Reshaping a nanobody against a bacterial DUF1330 protein

The starting design is a 125-residue nanobody that rests all three of its binding loops, or CDRs, on a mostly helical patch of a bacterial DUF1330 domain-containing protein. Every structure and every change in binding described here is computed, not measured in a lab.

Target sequence: MKAYVIGLIDVQDPDAYVKYAQNAPVTIAQYGGRYVIRNGAKHELEGPPPGERWVVLEFPSVEQAKRWFDSEEYQAIRPIRTNASTGKLFIIEGYDPPAA

Starting nanobody: EVQLVESGGGVVQPGRSLRLSCAASGFTFSEYVMHWVRQAPGKGLEWIGNIGVIGTTNYNPSLKSLVTISRDDSTNTLYLQMNSLRAEDTAIYYCARLELYFENGKIVIGPFKYWGKGTLVTVSS

Modelled complex:
Amino acid sequence: MKAYVIGLIDVQDPDAYVKYAQNAPVTIAQYGGRYVIRNGAKHELEGPPPGERWVVLEFPSVEQAKRWFDSEEYQAIRPIRTNASTGKLFIIEGYDPPAA
Amino acid sequence: EVQLVESGGGVVQPGRSLRLSCAASGFTFSEYVMHWVRQAPGKGLEWIGNIGVIGTTNYNPSLKSLVTISRDDSTNTLYLQMNSLRAEDTAIYYCARLELYFENGKIVIGPFKYWGKGTLVTVSS
Repeated sequence: MKAYVIGLIDVQDPDAYVKYAQNAPVTIAQYGGRYVIRNGAKHELEGPPPGERWVVLEFPSVEQAKRWFDSEEYQAIRPIRTNASTGKLFIIEGYDPPAA
Repeated sequence: EVQLVESGGGVVQPGRSLRLSCAASGFTFSEYVMHWVRQAPGKGLEWIGNIGVIGTTNYNPSLKSLVTISRDDSTNTLYLQMNSLRAEDTAIYYCARLELYFENGKIVIGPFKYWGKGTLVTVSS
């Protein structure tokens, strides 16, 4: 079952954050992940959308998402993100609807 | 100053279990991936495994069934549980932290920059 890492990020130091953003994709790919949302434009339907930068990563499983997060590669750059921003990262399990 | 201090080594009989500890100071322990490595007499370094900040472990495949790594961030302590010890497990055991750097847009895994002094485990009858 696919898993999704949700990042809700308020960037306070954009110049420093760029260094993180340049290196994060390679760490994600090494563990079978891919970006499915990377700060895409928000379109209001019902009420104003949240103001944060939204990132959604897709991984083959919760286990793979955890291995990415806990990897040497990712943990080396994680402080760049946490020193340049505030926010939340968490995993949400995907939904595979029953076959029709 | 980063310091890593291993303890819990000693002489044990084959087939027994042993738990090693590593006390960390001088850095924010909870924010780092930590490693165990060992060096048998006259041999090179052998990577045992690591544990990440949310507790994800990776092990050397040849040792996976024999070892368990854990961490306690409230006491800044890293642990290595070893089971079913054999004579070939006689070694100095070190806890370690890597240095990583960026090269041409890629992350490069550097050497283990921060080491403890090690704790000796001798497995003999």

Residues are numbered sequentially along each chain, not by an antibody scheme. In the binder's CDR2, the backbone from V53 to T56 hydrogen bonds to target D70. In CDR1, V33 leans on target E72 and Q75, while H35 hydrogen bonds to that same glutamate. CDR3 spreads nonpolar side chains over target E72, E73, A76, I77 and I80. Each step makes one substitution in the template, meaning the best design so far.

The first step is G52->L in CDR2, where the glycine only grazes target D70. With the template as the baseline, it sharply lowers predicted affinity, and G52 stays. The variant cannot be placed reliably on the target. Glycine has no side chain and permits unusual backbone angles, so leucine may crowd the site or distort the loop.

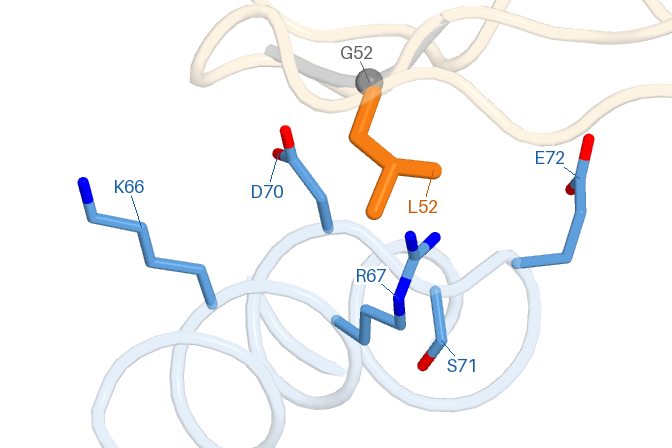
G52->L laid onto the template's pose, with the old residue gray, the new one orange, and target K66, R67, D70, S71 and E72 blue. Dashes in these pictures mark polar contacts in a single prediction; the text counts only contacts that most of the models share.

F102->S replaces a CDR3 ring that rests on target I77 and I80. The variant's modelled binding underperforms the template, so it is dropped. Serine finds no lasting contact. Nearby, binder I107 gains target A76, and binder I109 takes over from L100 against target E72. A small polar group is probably poor cover for the target's greasy isoleucines.

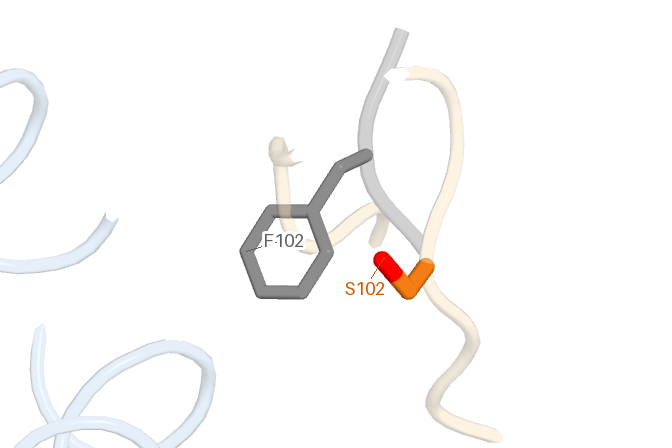
F102->S with the old binder laid onto the new pose, and no target residue near enough to draw.

In CDR1, V33->R changes the valine lying against target E72 and Q75. Basically, it pushes predicted binding downward, and valine stays. No dependable bound arrangement emerges. Arginine can pair with glutamate in principle, but this spot may suit a compact nonpolar group better than a long charged one.

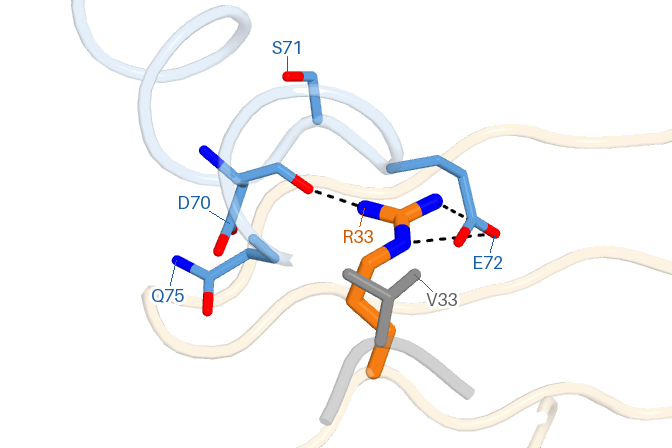
V33->R beside target D70, S71, E72 and Q75.

N58->Y swaps out a CDR2 asparagine that hydrogen bonds to target R67. For this binder, the predicted association is favored over the template, and Y58 is carried forward. Tyrosine trades the hydrogen bond for packing against the arginine, and binder T56 now also touches target K66. A larger side chain may offer more here than a small polar one, whose hydrogen bond must compete with water.

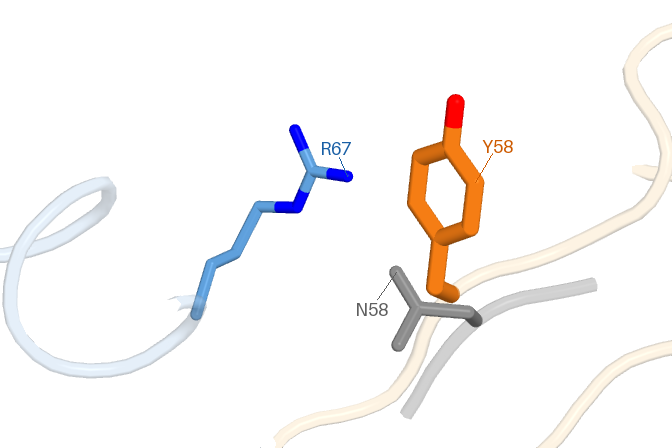
N58->Y next to target R67.

T56->S removes a methyl group from a CDR2 residue that contacts target K66, R67 and D70 and hydrogen bonds to the aspartate. Against the new template, it lowers computed affinity and is set aside. Serine keeps the hydrogen bonds and packing at D70 but loses K66 and R67, suggesting that threonine's methyl matters alongside its hydroxyl.

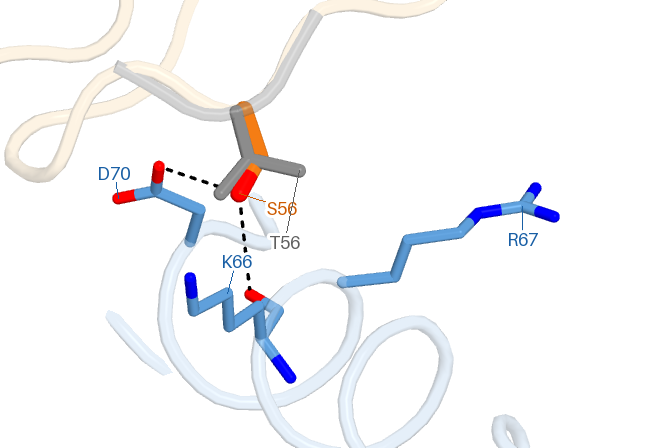
T56->S with target K66, R67 and D70.

I107->A shortens a CDR3 side chain that sits against target I77. The variant's predicted binding falls far short of the template, which keeps I107. Where the variant would sit is uncertain. Contact between isoleucines shields nonpolar surface from water, and alanine is probably too short to do that job.

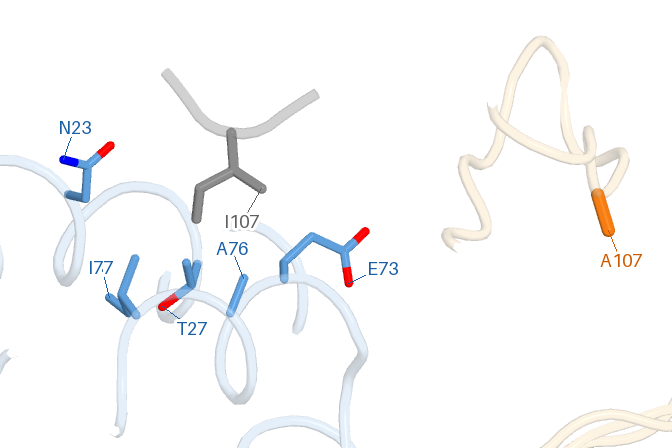
I107->A on the template's pose, among target N23, T27, E73, A76 and I77.

V53->K alters a CDR2 valine that touches target Q75 and bonds to target D70 through its backbone. It pushes modelled binding steeply downward, so V53 stays. The backbone bond survives, but lysine lies against target R78, bringing positive charges together. That repulsion and the lost Q75 contact likely outweigh a new salt bridge between binder E31 and target R78.

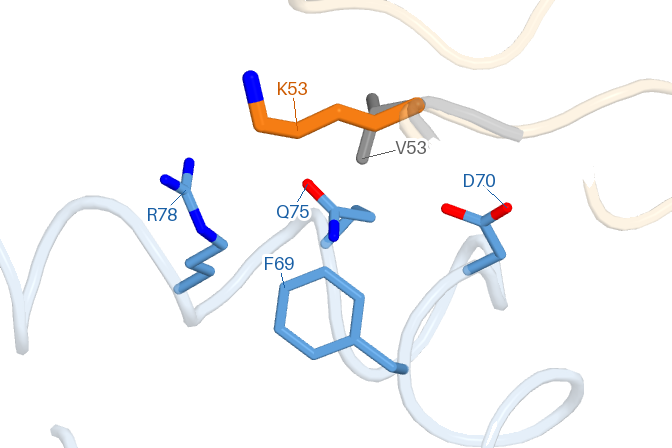
V53->K near target F69, D70, Q75 and R78.

F102->Y adds a hydroxyl to the CDR3 ring covering target I77 and I80. The predicted association is strongly disfavored relative to the template, and phenylalanine remains. There is no trustworthy bound structure to inspect. Taken with the serine result, this suggests that the position tolerates polar groups poorly, even when the ring is preserved.

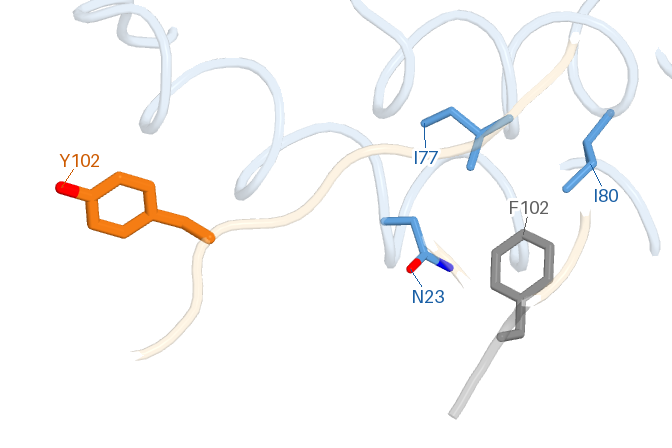
F102->Y on the template's pose, with target N23, I77 and I80.

L98->Y puts a ring where a CDR3 leucine meets target E72. Compared with the template, it greatly lowers expected affinity and is not kept. Tyrosine touches the same glutamate, so the contacts do not explain the drop. One possibility is that a broad, rigid ring fits poorly at the base of the loop.

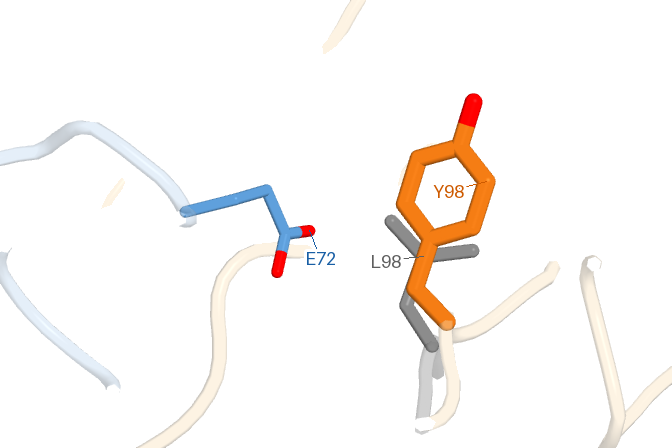
L98->Y beside target E72.

L100->P changes the CDR3 leucine resting on target A76. The variant's computed binding outperforms the template, so P100 joins Y58. Proline rests on the same alanine, leaving no new contact to credit. Because its ring restricts the backbone, it may hold the loop in a shape that suits the target.

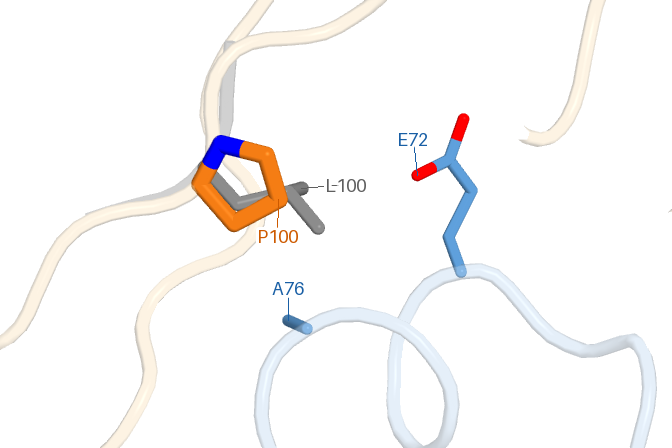
L100->P with target E72 and A76.

T56->D returns to the CDR2 threonine that bonds to target D70 and touches K66 and R67. It drives predicted binding far downward, and T56 stays. The variant has no convincing placement on the target. Despite the positive residues nearby, aspartate would replace a hydrogen bond donor with a negative charge beside D70, a likely source of repulsion.

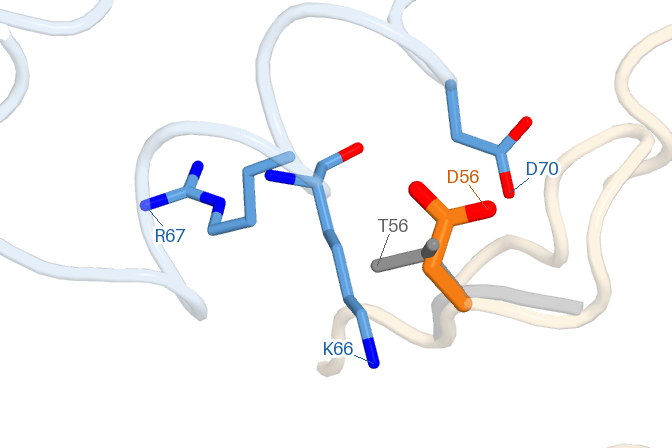
T56->D on the template's pose, near target K66, R67 and D70.

L98->K gives a positive charge to the CDR3 position touching target E72. The modelled association is favored over the template, which now takes on K98. Lysine lies against the glutamate as leucine did, with no salt bridge evident. Longer-range attraction could explain the gain, and a slim, flexible chain may fit where tyrosine's ring did not.

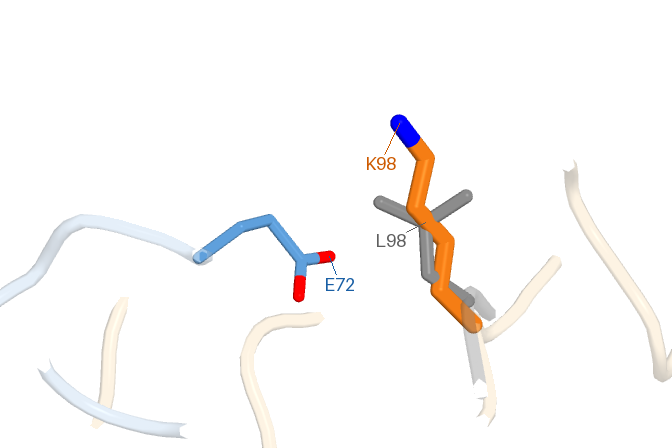
L98->K beside target E72.

Y58->R replaces the CDR2 tyrosine lying against target R67. It keeps predicted affinity at about the template's baseline, so Y58 is retained. The new arginine puts its positive charge close to the target's, and binder T56 loses target K66. These contacts do not account for the tie, though this position may care more about side-chain size than charge.

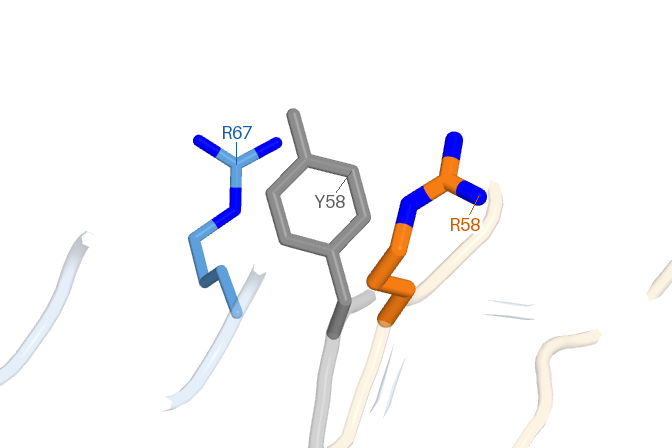
Y58->R next to target R67.

V53->A trims the CDR2 valine that meets target Q75 and makes a backbone bond to D70. The variant's expected binding underperforms the template, and it is dropped. Alanine keeps the bond but loses Q75, while binder H35 no longer packs against target E72. As with lysine, the backbone bond alone seems unable to replace valine's fit.

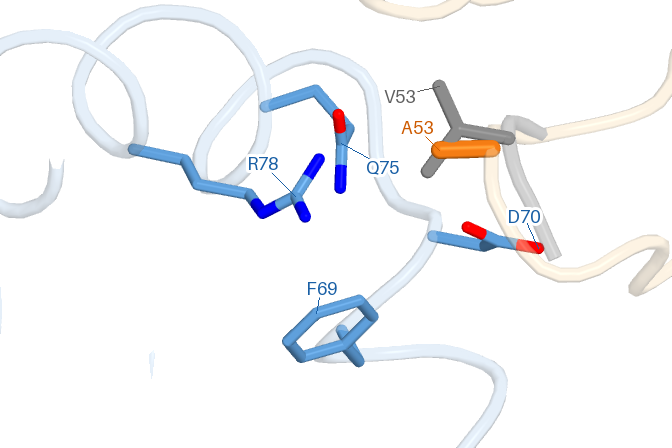
V53->A near target F69, D70, Q75 and R78.

Next door, I54->R changes a residue that lies against target F69 and D70, with a backbone bond to the latter. It pushes computed binding sharply downward, so I54 stays. Arginine keeps those contacts, but packing fades elsewhere: binder V33, H35 and T56 lose it with target Q75, E72 and K66, respectively. The long, charged chain may unsettle how the loops are seated.

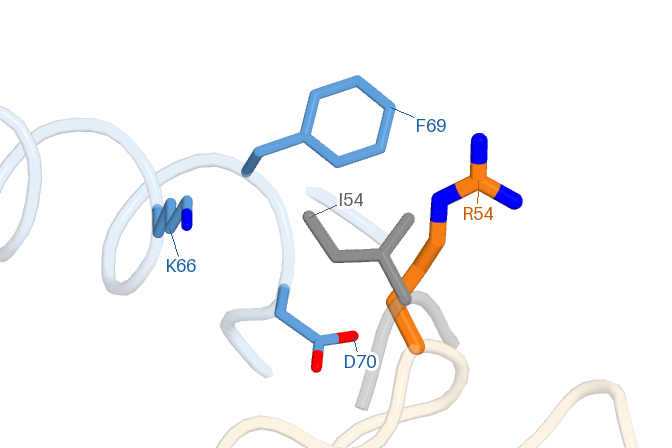
I54->R with target K66, F69 and D70.

I54->L moves a branch in that same side chain against target F69 and D70. The predicted association is disfavored relative to the template, which keeps isoleucine. Local contacts persist, binder Y58 gains a hydrogen bond to the backbone of target R67, and binder K98 forms a salt bridge with target E72. However, binder V33 and H35 lose their packing against that glutamate, and T56 loses target K66. Isoleucine's particular shape may help its neighbors sit snugly.

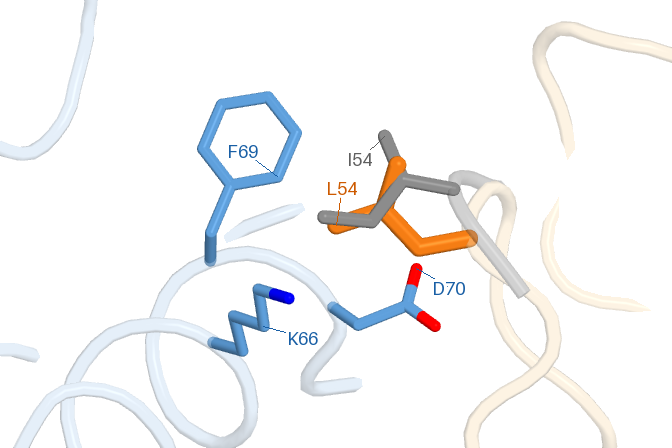
I54->L with target K66, F69 and D70.

V33->T exchanges a methyl for a hydroxyl where CDR1 meets target E72 and Q75. With the template as the baseline, it lowers modelled affinity and is not adopted. Threonine only brushes target D70, E72 and Q75. The K98 salt bridge appears again, but binder H35, T56 and I109 lose packing with target E72, K66 and E73, respectively. Together with the arginine result, this suggests the position needs to be nonpolar as well as compact.

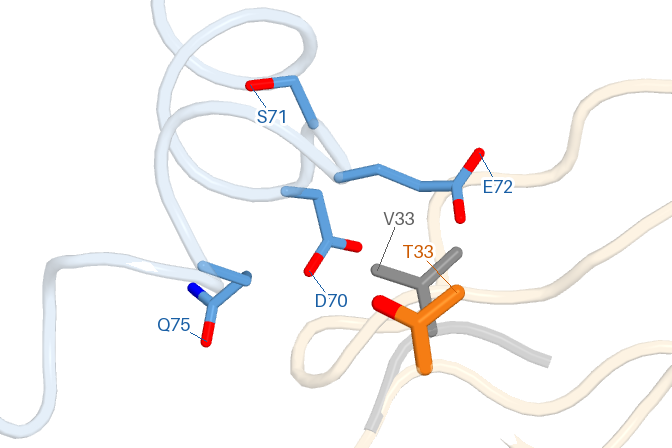
V33->T beside target D70, S71, E72 and Q75.

F102->M puts a flexible chain in place of the CDR3 ring, which in this template touches target I80. The variant's predicted binding roughly parallels the template, so F102 stays. Methionine settles against target N23 instead. Unlike serine and tyrosine it carries no hydroxyl, so nonpolar bulk may matter more here than an aromatic ring.

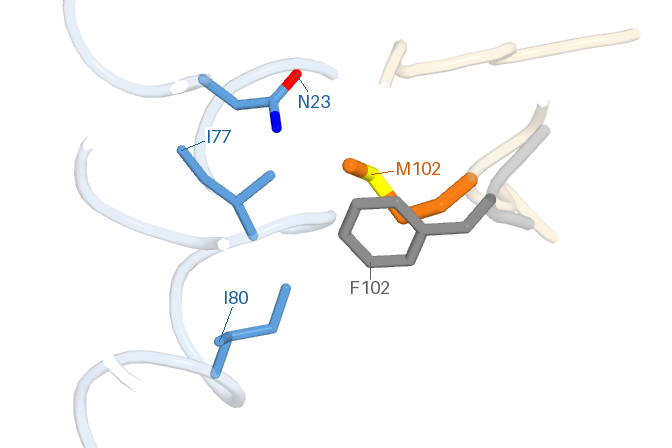
F102->M among target N23, I77 and I80.

The best design overall carries N58->Y, L98->K and L100->P. It is predicted to bind far better than the starting nanobody, and its interface is modelled with confidence.

Final nanobody: EVQLVESGGGVVQPGRSLRLSCAASGFTFSEYVMHWVRQAPGKGLEWIGNIGVIGTTYYNPSLKSLVTISRDDSTNTLYLQMNSLRAEDTAIYYCARKEPYFENGKIVIGPFKYWGKGTLVTVSS

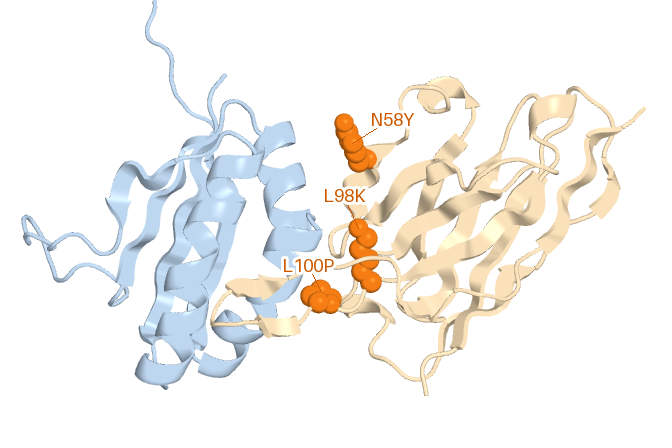
The whole final complex, with the target pale blue, the binder pale orange, and side chains that differ from the start as orange spheres.

So what does this target want from a binder? The predictions favor a CDR2 that wraps target D70 in hydrogen bonds from the backbone of residues 53 to 56 and the hydroxyl of T56. They favor glycine at binder position 52 and the beta-branched V53, I54 and T56, which pack against target Q75, F69 and the K66 and R67 pair, respectively. At binder position 58, tyrosine does better than asparagine beside target R67, and arginine does about as well as tyrosine.

Around target E72, the preferred binder has a compact, nonpolar V33, a flexible, positive K98, and a hydrogen bond from H35, which is never varied. Further along CDR3, the predictions favor proline at 100 against target A76, phenylalanine or methionine at 102, and isoleucine's bulk at 107 against target A76 and I77. In the final model, the backbones of binder G105 and I107 also bond to target N23, and binder I109 covers target E72 and E73.

The predictions disfavor charge at binder positions 33, 53, 54 and 56, bulk at 52, tyrosine at 98, hydroxyls at 33 and 102, and shorter side chains at 53, 56 and 107. They also favor preserving close packing across the whole interface: several variants gain a salt bridge while losing packing, and their predicted binding still falls.